Side chains at the interface of a nanobody and a DinB family protein

A tryptophan following a run of acidic loop residues marked this site on the target, a DinB family protein from Acidobacteriota. The binder was a nanobody. All structures and outcomes below were computed, not measured.

Target: MAADYFVCRLSAEILAAVGDRYSSAMNKTLRRLDSIHSKLVDTITPIEDSLFSRSPADEEWSIAEIVHHLYLVEERVIKELETELAKPPRSISFLRKFIPTSIVASRLLRVKAPKGVNPLNPPARAEIIANYAAVRLRLKELCSTHGGNRLKKVIFKHPFLGQIDGTATISFIGYHELRHYKQIREVIKKLGM

Starting nanobody: QVQLQESGGGLVQAGGSLRLSCAASGRASRNANMGWFRQAPGKEREFVAAVIWEFGITYNADSVKGRFTISRDNAKNTVSLQMNSLKPEDTAVYYCAADFGLFFREEDFDYWGQGTQVTVSS

Predicted starting complex, target first:
Amino acid sequence: MAADYFVCRLSAEILAAVGDRYSSAMNKTLRRLDSIHSKLVDTITPIEDSLFSRSPADEEWSIAEIVHHLYLVEERVIKELETELAKPPRSISFLRKFIPTSIVASRLLRVKAPKGVNPLNPPARAEIIANYAAVRLRLKELCSTHGGNRLKKVIFKHPFLGQIDGTATISFIGYHELRHYKQIREVIKKLGM
Amino acid sequence: QVQLQESGGGLVQAGGSLRLSCAASGRASRNANMGWFRQAPGKEREFVAAVIWEFGITYNADSVKGRFTISRDNAKNTVSLQMNSLKPEDTAVYYCAADFGLFFREEDFDYWGQGTQVTVSS
Repeated sequence: MAADYFVCRLSAEILAAVGDRYSSAMNKTLRRLDSIHSKLVDTITPIEDSLFSRSPADEEWSIAEIVHHLYLVEERVIKELETELAKPPRSISFLRKFIPTSIVASRLLRVKAPKGVNPLNPPARAEIIANYAAVRLRLKELCSTHGGNRLKKVIFKHPFLGQIDGTATISFIGYHELRHYKQIREVIKKLGM
Repeated sequence: QVQLQESGGGLVQAGGSLRLSCAASGRASRNANMGWFRQAPGKEREFVAAVIWEFGITYNADSVKGRFTISRDNAKNTVSLQMNSLKPEDTAVYYCAADFGLFFREEDFDYWGQGTQVTVSS
């Protein structure tokens, strides 16, 4: 089984390479993300094209739109991580803990572009599924290249979350997927599948 | 295409209250994050409050914390802004806005209403 195979691959050679870029916490995070991702893919794979694109109501997303949204969000997170990884490492300072997020977020770049996270024109089912799989591979490659310790030194400033690090952003992808997995199951039920 | 229609603006005396409402309709509108922005004459548009569809999280700009409350009625597909303890500096055109992302900034909103005037007299 995959779990038995994974345990067998945690041989002395793999454990000896643990001084590498991966932390134990990052490995657990990536395994959780893969578990959620696999459940979602297994759930949507048997759904026919016509039902995949069907909205339960005009005001609600179809499964196609939900999965396309997941891809767009993960792609945006990856791009933002790559941008911050090109800068010197940073850490949350004691003084910055007391700066209100509204002050930090004010006067940011004023770009009004309907970019990347609007799911209303998804491509065909096959492309959606391929994009969703490919973006996860990009995330895992980014984590492998930089490692958890380096990702902790990437800092995002969020209007309501304050300062969050790159590893927290990766964990958020998993919670976001889990929420939408539940939404997909609701859509399946509404469509009588 | 999300369509947004504001209502509830008007003239109110300082210290008073007003409730704005924004009705959302159109494709996927129930899955949109929604928020309020305002623009006073001669000033840049500024964020007021938002509700994130993904988790039901709400937040307010510091300038209105404790005075304004955003809420969402899923059954009516509306978002409301309860404005209490109004001040003359709250005078502005208030816009309802919507977007579908999680990592939005004030400038990331894709869909906008036409705005409703709120005037607070001293």

Numbering runs sequentially along each chain, not by an antibody scheme. Initially, CDR1 lay along the target's D58 to W61 loop, CDR2 reached its helical H176, R179 and H180, and CDR3 spanned its V73, R76 and H158. Each design added substitutions to the best nanobody so far, called the reference.

The Y59L/D108H form was predicted to perform about as well as the reference. Leucine at 59 still met target F160, exchanging P159 for A105, while histidine in CDR3 gave up the salt bridge to target R76. The pose shifted, and neither substitution was kept.

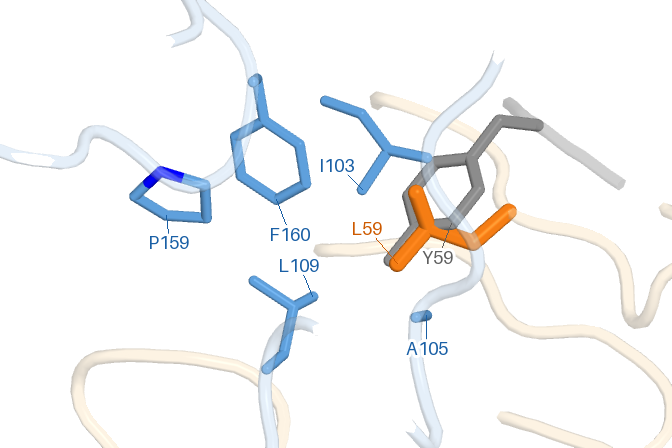
Y59L near target A105, P159 and F160, with old side chains gray, new ones orange and target residues blue in all close-ups. Each close-up shows one of several predicted models, with close polar atoms joined by dashes; the text counts only contacts that most of the models share.

R27A/E107W/D108Y sharply reduced predicted engagement, leaving no reliable pose. R27 in CDR1 had hydrogen-bonded to target S55 and the acidic loop's backbone, and paired with E65. E107 and D108 had paired with target R110 and R76. Removing these charges together was probably too costly.

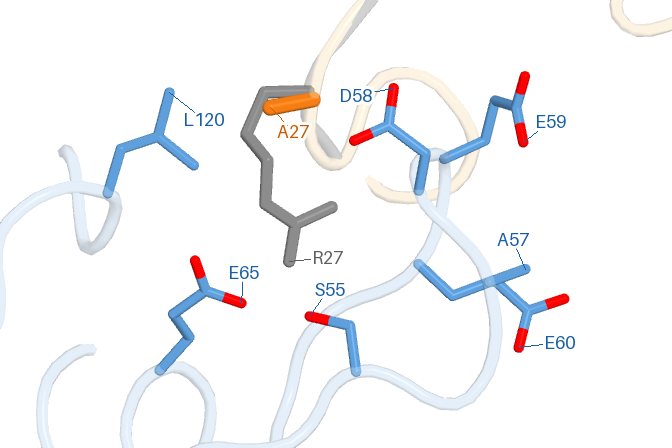
R27A overlaid on the earlier pose, near target S55, D58, E60 and E65.

E54L/L102F behaved as an improved binder in the model and became the reference. In CDR2, E54 had hydrogen-bonded to target H69, H176 and H180. Leucine instead packed against R179 and H180, retaining the backbone bond to R179. In CDR3, phenylalanine kept target V73 and F172 and added H176. As the pose shifted, nonpolar packing apparently compensated for the lost hydrogen bonds.

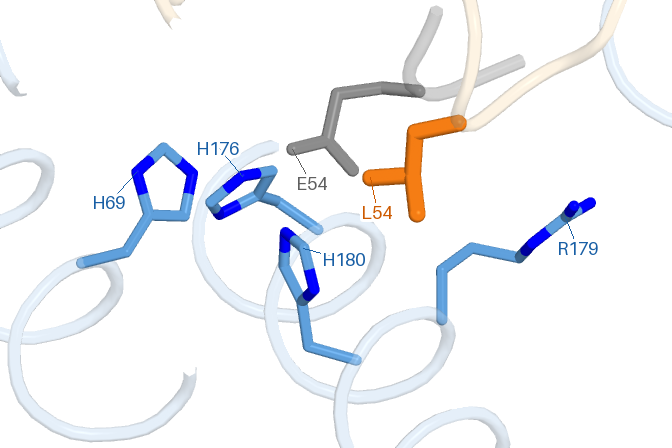
E54L among target H69, H176, R179 and H180.

In A28D/F103L, predicted recognition was far poorer, with no dependable pose. A28 had bonded backbone to backbone with target D58, so aspartate may have been repelled by that acidic loop. Leucine also removed a CDR3 ring that had rested against target R76 and E80.

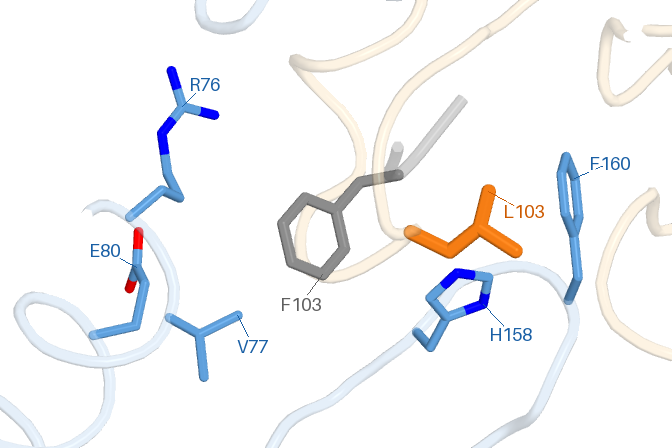
F103L near target R76, V77 and E80.

I52M/F104M showed better predicted binding and was carried forward. I52 in CDR2 had lacked a steady contact, whereas methionine reached target F160, which M104 also touched, as F104 had. In the shifted pose, binder I57 and Y59 gained packing on target F160 and P159 respectively. Flexible methionines may have fitted this hydrophobic loop better.

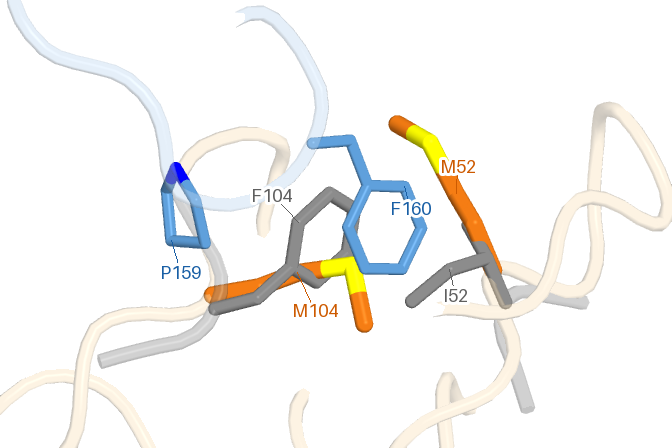
F104M and I52M beside target P159 and F160.

R27H/Y111F seemed to disfavor the modelled complex. Histidine still bonded to target E65 and the D58 backbone, but lost the salt bridge and the bonds to S55 and E60. Phenylalanine, lacking tyrosine's hydroxyl, lost the hydrogen bond to target N118. Either could have contributed.

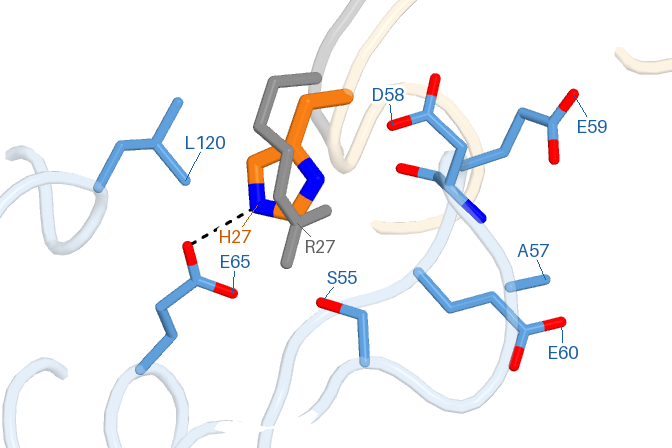
R27H near target S55, D58, E60 and E65.

The G26W/A28K form was predicted to perform far worse and could not be placed confidently. G26 had only grazed target D58 and E59, and A28 had bonded through its backbone. Lysine's charge complemented the loop, so crowding or a distorted CDR1 seemed likelier than repulsion.

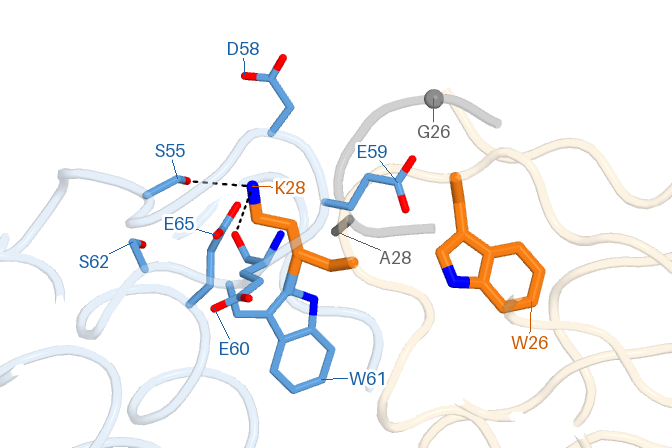
A28K and G26W along target D58, E59, E60 and W61.

D108S/Y111V greatly reduced computed engagement. Serine lost the salt bridge to target R76, valine lost the bond to N118, and binder F102 came away from target H158. Position 108 had lost its salt bridge before at little cost, so that alone seemed an insufficient explanation.

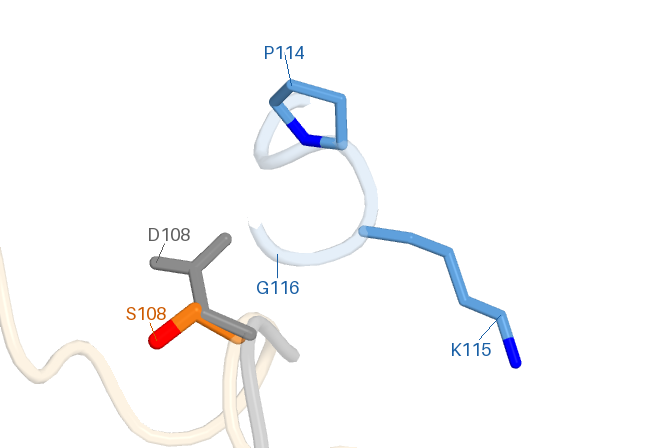
D108S near target P114, K115 and G116, with the old binder overlaid on the new pose.

S29T/G101I behaved as a severely compromised binder in the prediction. Threonine preserved the backbone bond to target E59, and isoleucine merely brushed H69, R76 and V117. The contacts explained little, though CDR3 may have needed glycine's backbone freedom.

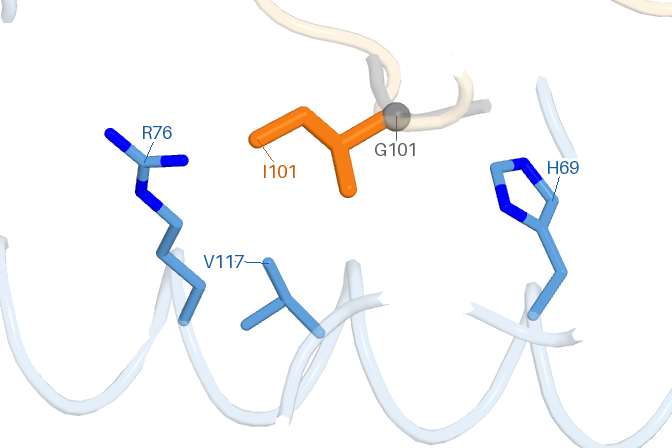
G101I near target H69, R76 and V117.

In N31G/V51R, modelled recognition was poorer. N31 had packed against target W61 and bonded to its backbone. Glycine did neither, and CDR1's backbone bonds rearranged. Arginine at 51, like valine, hardly reached target F160, pointing tentatively to the missing asparagine.

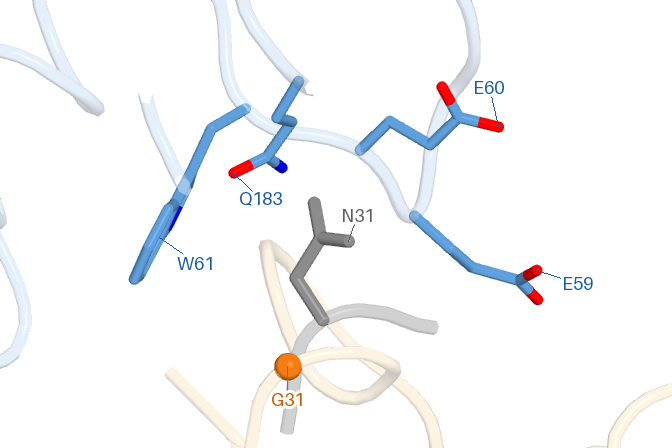
N31G near target E60, W61 and Q183.

F102R/F103V showed far poorer predicted binding, without a credible pose. F102 had contacted target V73, H158, F172 and H176, and F103 had covered V73, R76, V77 and F156. A charge and a short branched side chain presumably could not fill this largely hydrophobic surface.

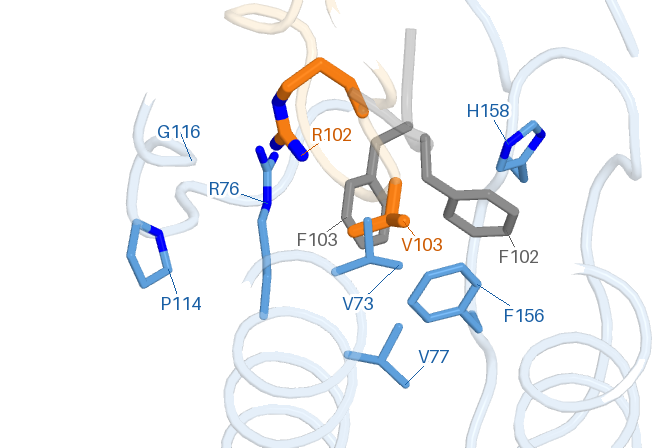
F103V and F102R overlaid on the earlier pose, near target V73, R76, V77, F156 and H158.

M52I/L54A appeared to disfavor the computed complex. The restored isoleucine still touched target F160. Alanine kept the backbone bond to R179 but lost leucine's packing on R179 and H180, suggesting that side-chain size mattered at 54.

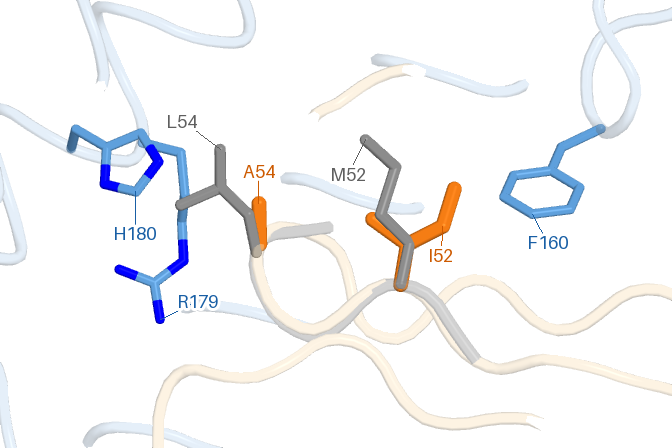
L54A and M52I near target F160, R179 and H180, with the old binder overlaid on the new pose.

The A28G/F100W/Y111H form was predicted to perform better and became the reference. Glycine moved the backbone bond from target D58 to E59. Tryptophan kept W61 and N118 and added V117, giving up P119, L120 and a backbone bond to H69. Histidine made no steady contact, so the tyrosine's bond to N118 was dispensable here. The pose shifted, and binder N31 gained a bond to target Q183, but no single substitution could be credited.

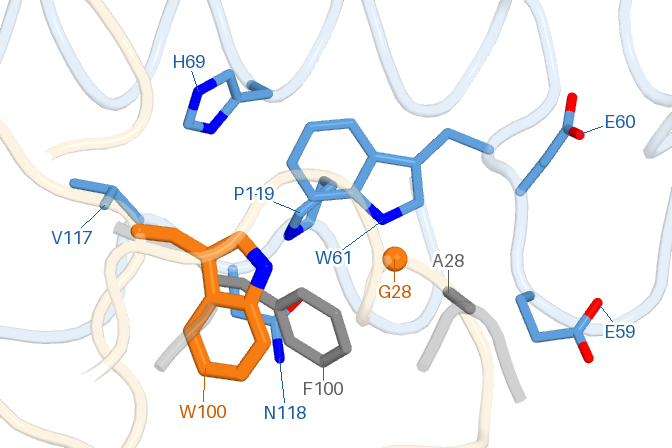
F100W and A28G near target E59, W61, V117 and N118.

R27Y/Y59F reduced predicted engagement. Tyrosine merely packed against target E59, losing arginine's salt bridge to E65 and bond to the E60 backbone. Phenylalanine stayed on target F160, trading P159 for L161. Position 27 seemed the likelier cause, since every design replacing its arginine had suffered.

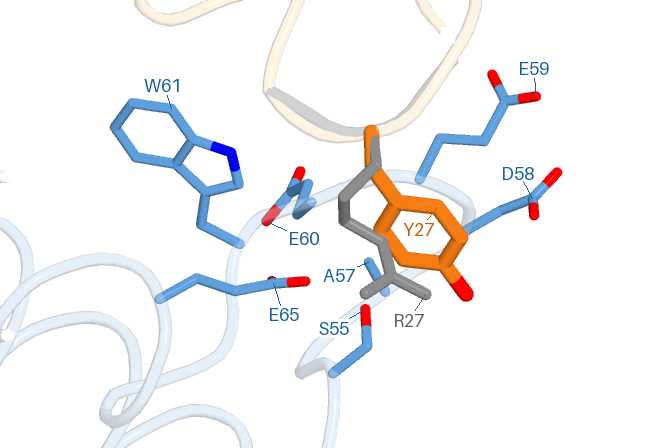
R27Y near target E59, E60, W61 and E65.

W53E/R105F/E107W behaved as a much weaker binder in the model. Glutamate formed a salt bridge with target R179 but lost tryptophan's packing on R179 and H180. F105 traded a salt bridge to target E80 for packing around V77 and F156, and W107 reached P159. The pose shifted and binder F102 left target H158, so the new contacts apparently did not offset the losses.

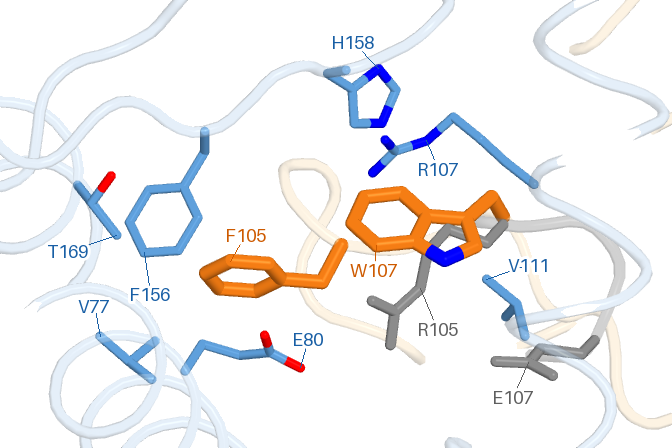
R105F and E107W near target V77, E80, F156 and H158, with the old binder overlaid on the new pose.

In R30W/Y59G, predicted recognition was better, and both substitutions were kept. Tryptophan hydrogen-bonded to target E59, against which arginine had only packed. Glycine gave up tyrosine's packing on target P159 and F160, but binder F47 and M104 now reached P159, perhaps using the vacated space.

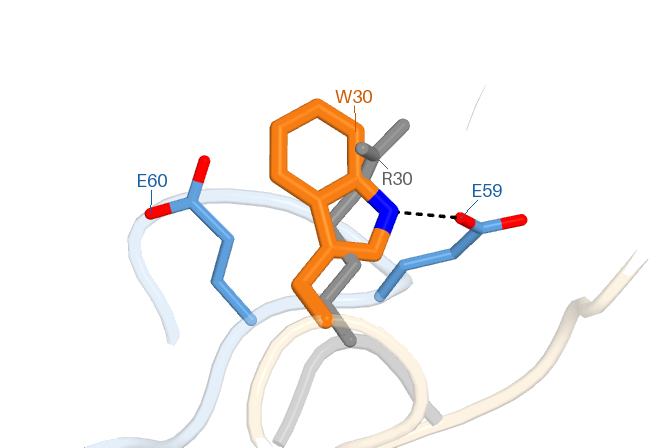
R30W beside target E59 and E60.

This was the best design overall, predicted to be far better than the start, with a confidently modelled interface. It carried A28G/R30W/I52M/E54L/Y59G/F100W/L102F/F104M/Y111H.

Final nanobody: QVQLQESGGGLVQAGGSLRLSCAASGRGSWNANMGWFRQAPGKEREFVAAVMWLFGITGNADSVKGRFTISRDNAKNTVSLQMNSLKPEDTAVYYCAADWGFFMREEDFDHWGQGTQVTVSS

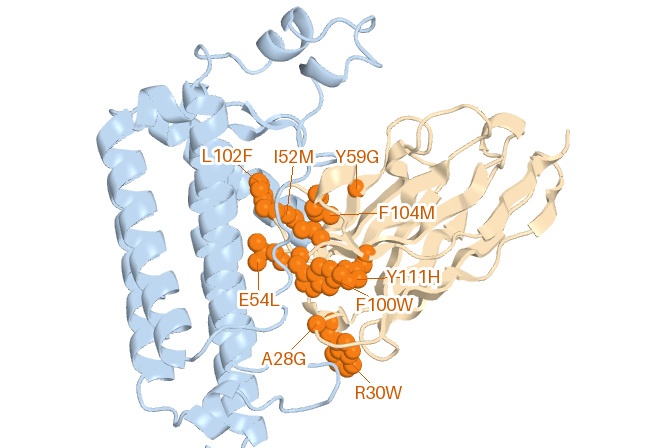
The final complex, with the target pale blue, the binder pale orange and side chains differing from the start as orange spheres.

Because substitutions came in groups, preferences at single positions remained inferences. Along the target's acidic loop, the predictions favored arginine at binder position 27 to pair with E65, a small residue at 28 bonding through its backbone, and asparagine at 31 with tryptophan at 100 against W61. Around target F172 to H180, they favored substantial nonpolar side chains, namely M52, W53, L54 and F55. In CDR3, they favored phenylalanines at 102 and 103 between the target's helices and its F156 to H158 stretch, methionine at 104 against P159 and F160, and R105 and D108 paired with target E80 and R76. Position 59 did not need a ring. The predictions argued against replacing R27, putting charge or bulk at 28, enlarging G26 or G101, shrinking 54 to alanine, and giving up the aromatic rings at 102 and 103.